# Designing a minibinder against SecA

The target was the bacterial preprotein translocase subunit SecA.

Target sequence: MIGTVLKKVIGSKNERDLKKLQPLVACINDLEAEVNKLKDHQLQAKTPEFKERIERGEPLDEILPEAFAVVRETSRRVLGERHFDAQLIGGIVLHKGKIAEMKTGEGKTLASTLPAYINALK

Starting binder sequence: DDLPRRLARFLPSPREFLRVFRINFFLFGGDLDDDDDDDDDDDDDDDFLRFFRELFIEFQRFRERERAA

Folding the sequences together gives this model.
Amino acid sequence: MIGTVLKKVIGSKNERDLKKLQPLVACINDLEAEVNKLKDHQLQAKTPEFKERIERGEPLDEILPEAFAVVRETSRRVLGERHFDAQLIGGIVLHKGKIAEMKTGEGKTLASTLPAYINALK
Amino acid sequence: DDLPRRLARFLPSPREFLRVFRINFFLFGGDLDDDDDDDDDDDDDDDFLRFFRELFIEFQRFRERERAA
């Protein structure tokens, strides 16, 4: 998968923890083609959908890959910047309450967009 | 709440804060076409505004500590 890029961002001792995150990253990436096709108003409509699912008690783990895919596509359109897999992992780590060790210039701002959105949904 | 404090350290400048804000503003139904004639109509984004107000406060506290150091 993308272990080499992630080692640069987080460090090699976290390699086993990163393998636990690979299915989430893959899920986010699998959603890219369909999310890429959404019009702006369809992307925006995801927010009330996610809020309703959270209020119904849907686990955030089921919403998270969709939410991150939506944020990545929005970042691509609004900022012209697409999240790398390392930034997706950084966002997941931040969301789970851990401290992401990201080096300067590794896209900390983009990684931050992901948990910021999830927490604003609550 | 730990998240705004943790995120503030990842945002070294107002420019970076605004990048996070712009994405979320768009996703919560904000209009990026900024003709400002009717900009106080969006009261139904209270949770979004509350989170980003907290984030902004923590961001400014972090910047003030960095400047004082």

None of these binders was made or assayed, so every structure and binding effect described here is a prediction.

## The second helix and its neighbours

We began with p.Leu27Pro/p.Asp47Asn. The binder's Leu27 lay against the target's Val70, Val71, Thr74 and Tyr117, its backbone hydrogen-bonded to Thr47, while binder Asp47 grazed target Lys122. This candidate was predicted to bind much more weakly and could not be placed reliably. Proline lacks the backbone hydrogen a helix needs, making it the likelier culprit.

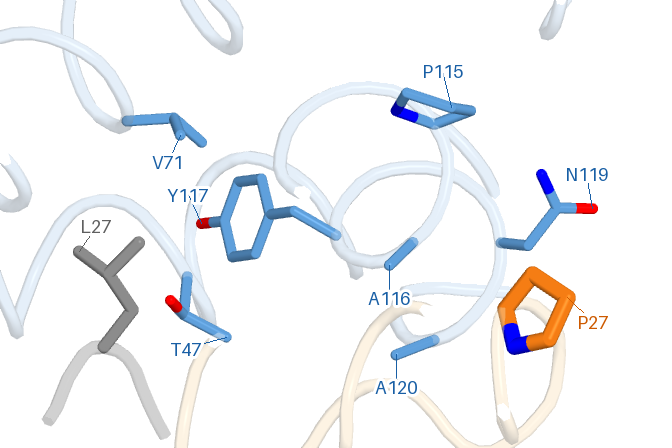
Here p.Leu27Pro is overlaid on the earlier pose near target Thr47, Val71 and Tyr117, with the old side chain gray, the new one orange and target residues blue. Dashes in these pictures mark polar contacts in a single prediction; a bond that most other predictions lack is treated as absent in the text.

Next came p.Phe10Tyr/p.Glu16Trp/p.Phe26Leu. Phe10 touched the target's Leu94, Ala100 and Lys108, Glu16 hydrogen-bonded to its Thr109, and Phe26 covered its Asp40, Leu43, Gln44, Thr74 and Val78. Predicted binding was weaker, with no dependable pose. Bulky tryptophan may have fitted poorly at a polar contact, but all three sites had changed together.

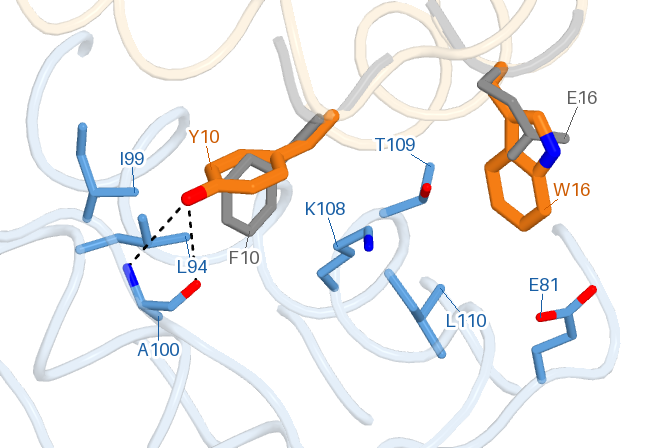
The edits p.Phe10Tyr/p.Glu16Trp are shown with target Leu94, Ala100, Lys108 and Thr109.

In p.Leu27Arg/p.Asp47Glu/p.Phe48Leu, the well-packed Leu27 changed along with two residues that only brushed the target's Lys122 and Ala120. The candidate was predicted to bind far more weakly, and its position was uncertain. Pushing a charge against the target's valines would plausibly be costly.

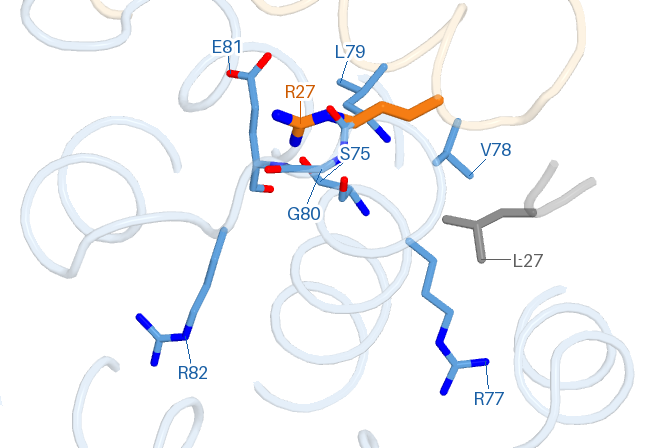
Overlaid on the earlier pose, p.Leu27Arg appears with target Ser75, Val78, Leu79 and Glu81.

We then tried p.Asp47Ser alone, at the residue that skimmed target Lys122. It was predicted to bind more tightly and became the current lead. The serine made a hydrogen bond to the backbone of target Ala120. A small, neutral hydroxyl can donate to a backbone carbonyl, which a charged aspartate cannot, and that probably explained the gain.

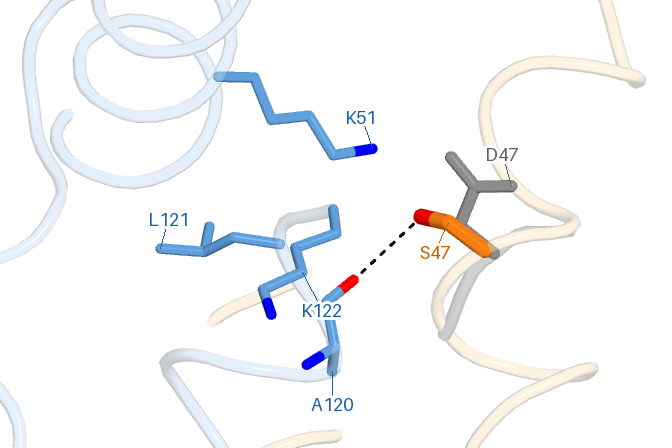
The edit p.Asp47Ser is shown beside target Lys51, Ala120, Leu121 and Lys122.

With Ser47 in place, the next candidate was p.Leu7Phe/p.Arg22Gln/p.Phe26Pro. Leu7 rested on the target's Ser112 and Ala116, Arg22 hydrogen-bonded to its Val78 backbone, and Phe26 covered the patch around its Leu43. Much weaker binding was predicted, and no trustworthy pose emerged. Proline could have distorted the second helix, though crowding by Phe7 or loss of the arginine's bond may also have mattered.

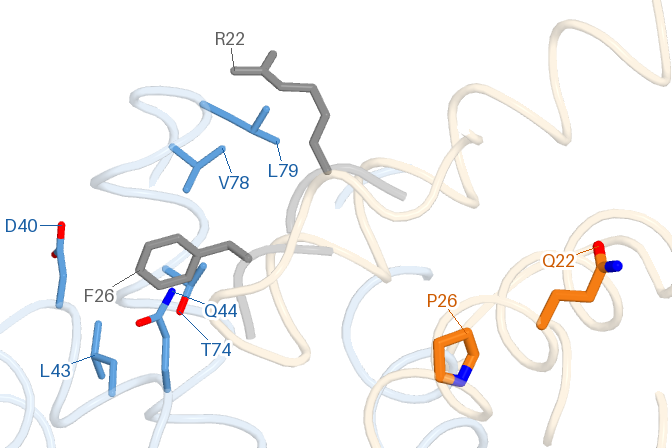
The edits p.Arg22Gln/p.Phe26Pro are overlaid on the earlier pose near target Leu43, Gln44, Thr74 and Val78.

## The first helix and the contacts around the target's Thr109

In p.Arg9Lys/p.Glu16Ser/p.Asp44Tyr, Arg9 had no lasting target contact, Glu16 leaned on target Thr109, and the backbone of Asp44 hydrogen-bonded to target Lys51. Predicted binding was about the same, so the current lead stayed. Ser16 hydrogen-bonded to Thr109, and Lys9 and Tyr44 made no stable contact. Binder Ser47 picked up the bond to Lys51 and Phe10 reached target Met102, so gains and losses may have cancelled.

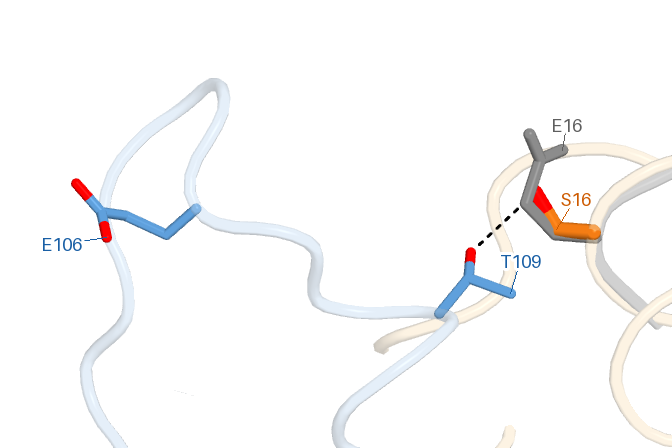
The edit p.Glu16Ser is shown with target Glu106 and Thr109.

Then came p.Phe10Gln/p.Pro14Glu/p.Asp42Ala. Of the old residues, only Phe10 consistently touched the target, at Leu94 and Lys108. This one was predicted to bind more tightly, and all three edits were carried forward. Gln10 kept both neighbours, while Glu14 and Ala42 stayed clear. Elsewhere, binder Leu32 gained target Val78 and Phe28 lost target Lys51. Glutamine may have suited a partly polar site, but the contacts did not single out a cause.

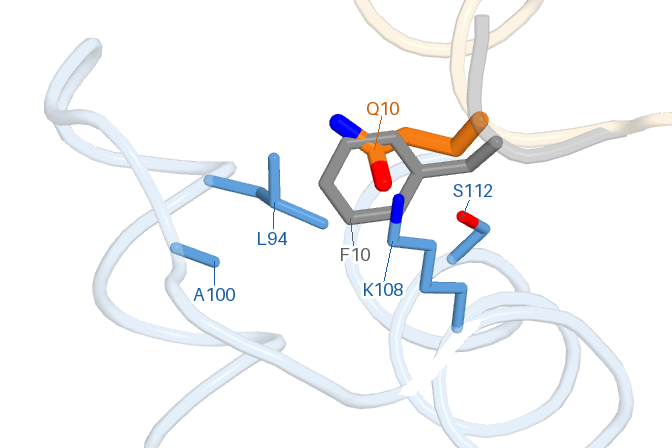
The edit p.Phe10Gln is shown among target Leu94, Ala100, Lys108 and Ser112.

The candidate p.Ile23Val/p.Asp44Asn changed a residue nestled among the target's Thr74, Ser75, Leu79 and Thr113, and a loop residue that by then had no regular partner. Tighter binding was predicted, making this the current lead. Val23 kept the same neighbours and Asn44 remained free. Binder Asn24 gained a hydrogen bond to the target's Tyr117 backbone, and Ser47 one to its Lys51. Perhaps the smaller valine let the helix settle, although removing a loop charge could also have helped.

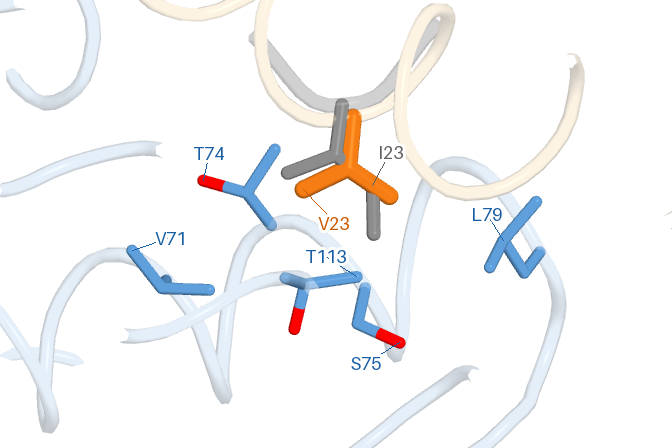
The edit p.Ile23Val is shown amid target Thr74, Ser75, Leu79 and Thr113.

We next looked at p.Glu16Ser/p.Phe52Ile. Glu16 was hydrogen-bonded to target Thr109, and Phe52 just reached target Ala116. The pair was predicted to bind more weakly. Ser16 preserved the bond, and Gln10 regained target Leu94, but Ile52 lost its contact and Val23 slipped off target Thr113. Since Ser16 had been tolerated earlier, suspicion fell on Ile52, which may have supported the binder's fold less well.

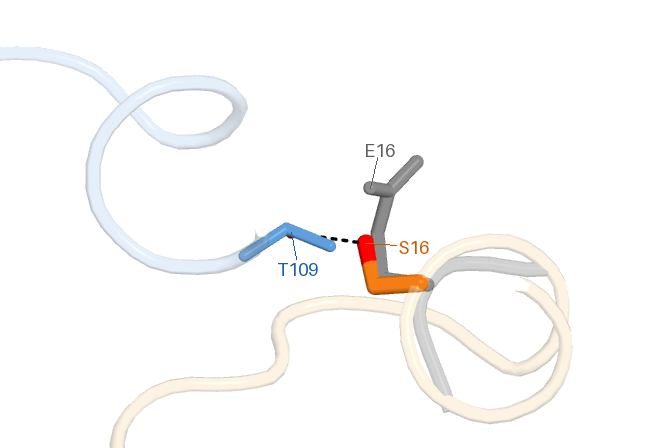
The edit p.Glu16Ser is shown next to target Thr109.

The single edit p.Arg19Lys concerned a residue that lay on the target's Leu79 and Thr109 and formed a salt bridge with its Glu81. Predicted binding was essentially unchanged, and arginine stayed. Lysine reproduced all these contacts, suggesting that either long, positively charged side chain could serve.

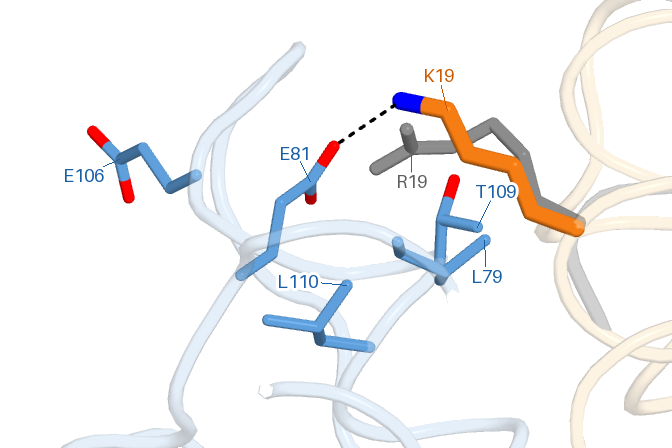
The edit p.Arg19Lys is shown with target Leu79, Glu81 and Thr109.

With p.Leu7Ile, we changed a residue touching the target's Ser112, Pro115 and Ala116. The candidate was predicted to bind about as tightly as the current lead and was not kept. Ile7 gave up Ser112, while binder Gln10 reached target Leu94 and Glu101 and hydrogen-bonded to the Met102 backbone. This looked like an even trade.

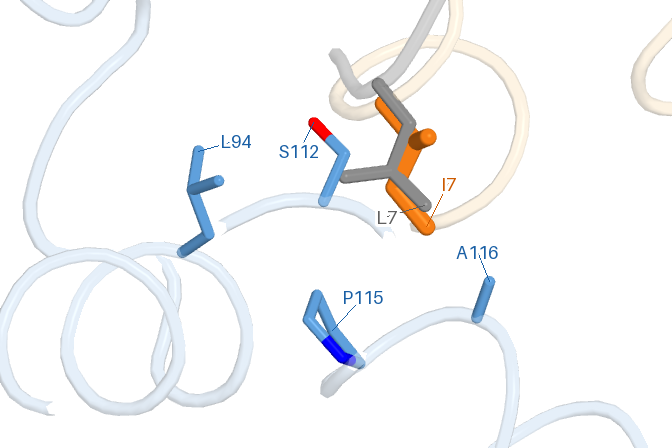
The edit p.Leu7Ile is shown near target Leu94, Ser112, Pro115 and Ala116.

That edit reappeared in p.Leu7Ile/p.Phe26Arg/p.Asp43Ser. Leu7 sat as before, binder Asp43 was free, and Phe26 spanned the target's Asp40, Leu43, Gln44, Thr74 and Val78. There was no clear change in predicted binding, and the current lead stood. Ile7 again lost Ser112, Ser43 stayed free, and binder Leu32 left Val78. Arg26 lost Leu43 but kept Thr74, Val78 and the backbone bond to Gln44, and it formed a salt bridge with target Asp40. The charge pairing may have paid for the lost packing.

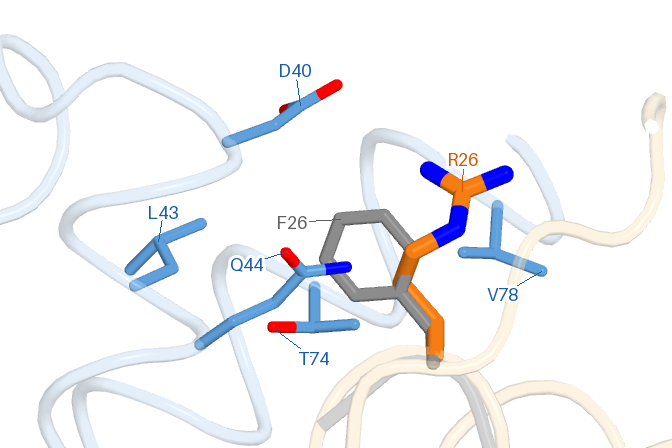
The edit p.Phe26Arg is shown with target Asp40, Leu43, Gln44, Thr74 and Val78.

Another combination was p.Leu3Ala/p.Leu7Ile/p.Asp40Val. Leu3 lay on the target's Pro115 and Asn119, Leu7 on its Ser112, Pro115 and Ala116, and the binder's own Asp40 had no settled partner. This candidate was predicted to bind more tightly and took over as the current lead. Ala3 only grazed Asn119, Ile7 kept just Pro115, Val40 stayed free, and Gln10 regained target Leu94. The sparser contacts did not explain the gain. Ile7 alone had been neutral, so the other edits, or the combination, were probably responsible.

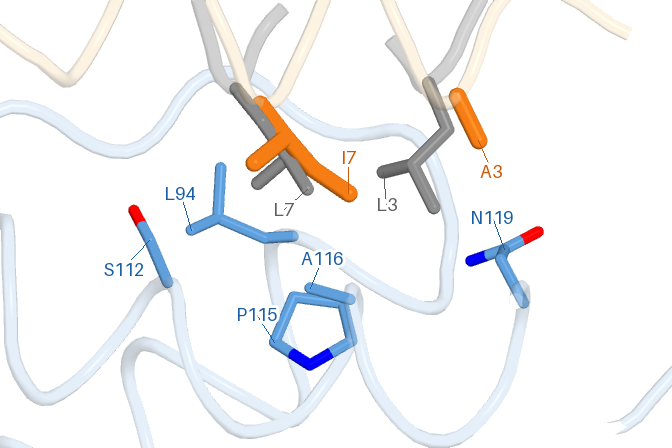
The edits p.Leu3Ala/p.Leu7Ile are shown with target Ser112, Pro115, Ala116 and Asn119.

## The surface around the target's Tyr117 and Val78

We moved on to p.Leu27Ala/p.Arg50Glu/p.Phe51Gln. Leu27 contacted the target's Leu43, Val70, Val71, Thr74 and Tyr117, Arg50 brushed its Lys122, and Phe51 covered its Ala116, Asn119 and Ala120. Binding was predicted to be much weaker. Ala27 retained only Tyr117 and the backbone bond to target Thr47, Glu50 lost contact, and Gln51 touched Ala120 and hydrogen-bonded to Asn119. New hydrogen bonds also formed from binder Arg6 and Asn24, but apparently could not replace the lost hydrophobic packing.

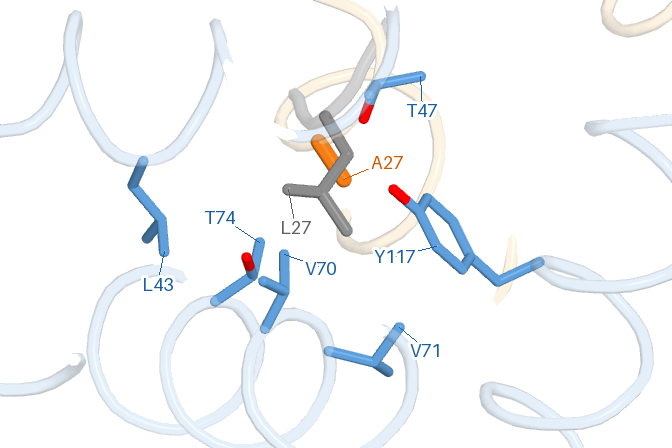
The edit p.Leu27Ala is shown among target Leu43, Val70, Val71, Thr74 and Tyr117.

In p.Asn24Glu/p.Leu32Ile/p.Phe51Ile, Asn24 had been hydrogen-bonded to the target's Tyr117 backbone, Leu32 had touched its Val78, and Phe51 had covered its Ala116, Asn119 and Ala120. The result was again predicted to bind far more weakly. Glu24 lay against Ala116 and Tyr117 without the bond, Ile32 lost Val78, Ile51 lost Ala116, and binder Ser47 lost its bond to Ala120. An unpaired carboxylate in the interface was a plausible cause, though not an isolated one.

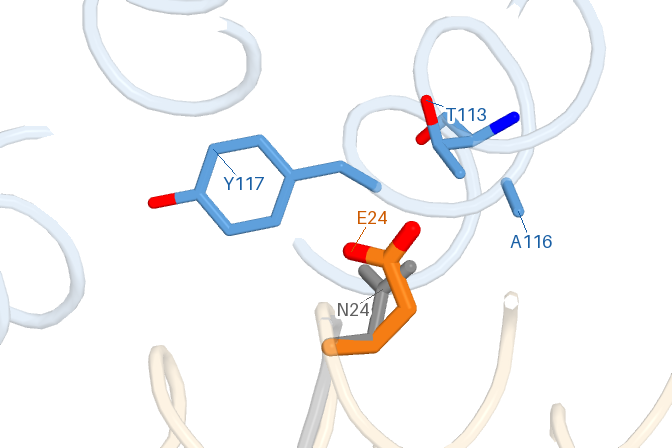
The edit p.Asn24Glu is shown with target Thr113, Ala116 and Tyr117.

The candidate p.Asp45Arg/p.Glu54Arg reversed two charges. Asp45 formed a salt bridge with target Lys51, whereas Glu54 had no persistent contact. Predicted binding hardly moved, and the edits were dropped. Neither arginine engaged the target, but binder Val40 reached target Pro48. The salt bridge may have been worth little, or this new contact may have offset its loss.

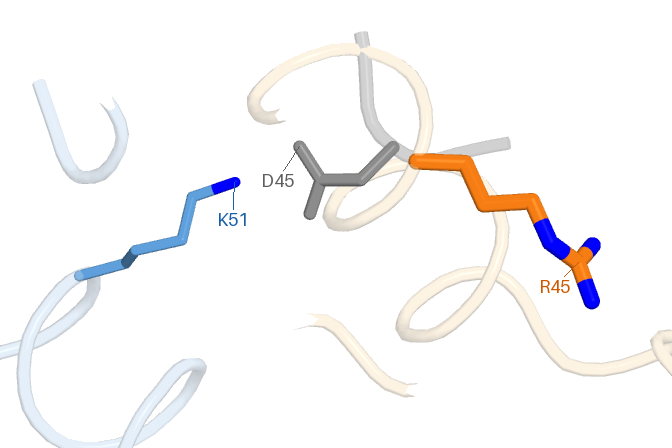
The edit p.Asp45Arg is shown with target Lys51.

We also tried p.Val20Pro/p.Arg22Thr/p.Phe26Tyr. Val20 rested on the target's Thr113, Arg22 hydrogen-bonded to its Val78 backbone, and Phe26 occupied the patch beside its Leu43. Much weaker binding was predicted, without a credible pose. A proline within the second helix was again a likely problem, though the other edits could have contributed.

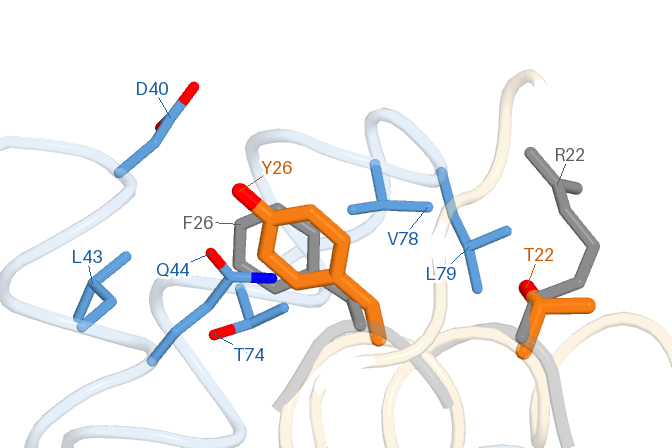
The edits p.Arg22Thr/p.Phe26Tyr are shown near target Asp40, Leu43, Gln44 and Val78.

## The whole interface

The best design was the one reached with p.Leu3Ala/p.Leu7Ile/p.Asp40Val, which also carried p.Phe10Gln/p.Pro14Glu/p.Ile23Val/p.Asp42Ala/p.Asp44Asn/p.Asp47Ser. It was predicted to bind much more tightly than the starting binder, with a confidently modelled interface.

Final binder sequence: DDAPRRIARQLPSEREFLRVFRVNFFLFGGDLDDDDDDDVDADNDDSFLRFFRELFIEFQRFRERERAA

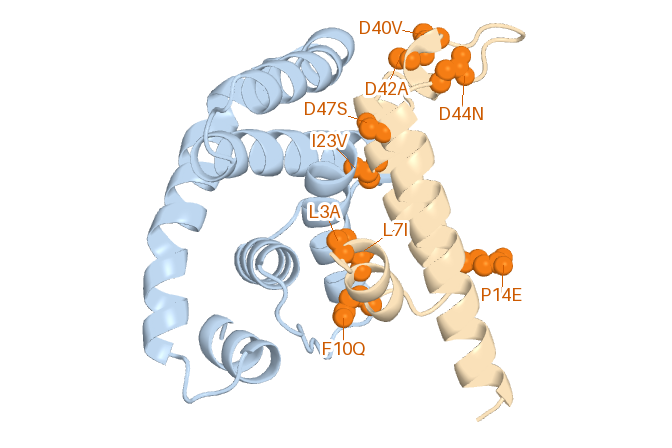
The final complex is shown with the target pale blue, the binder pale orange and side chains that differ from the start as orange spheres.

So what did this target want? The predictions favored an intact second helix with a hydrophobic face: Val20 and Val23 near the target's Thr113, Leu27 against its Val70 and Val71, and Phe28 by its Tyr117 and Leu121. Binder Phe51 extended that surface over target Ala116 and Ala120. Position 26 accepted phenylalanine, or an arginine able to pair with target Asp40.

Around that core, the predictions favored hydrogen-bond donors facing the target's backbone: Arg6 to Leu94, Arg22 to Val78, Asn24 to Tyr117 and, best supported, Ser47 to Ala120. Binder position 19 suited a long positive side chain near target Glu81, and position 16 a polar partner for target Thr109. The first helix did well with Ala3, Gln10, and leucine or isoleucine at position 7.

The changes to avoid, on evidence from combined edits, were proline within the second helix, a tiny or charged residue at position 27, an acid at position 24, and loss of the aromatic rings at positions 51 and 52.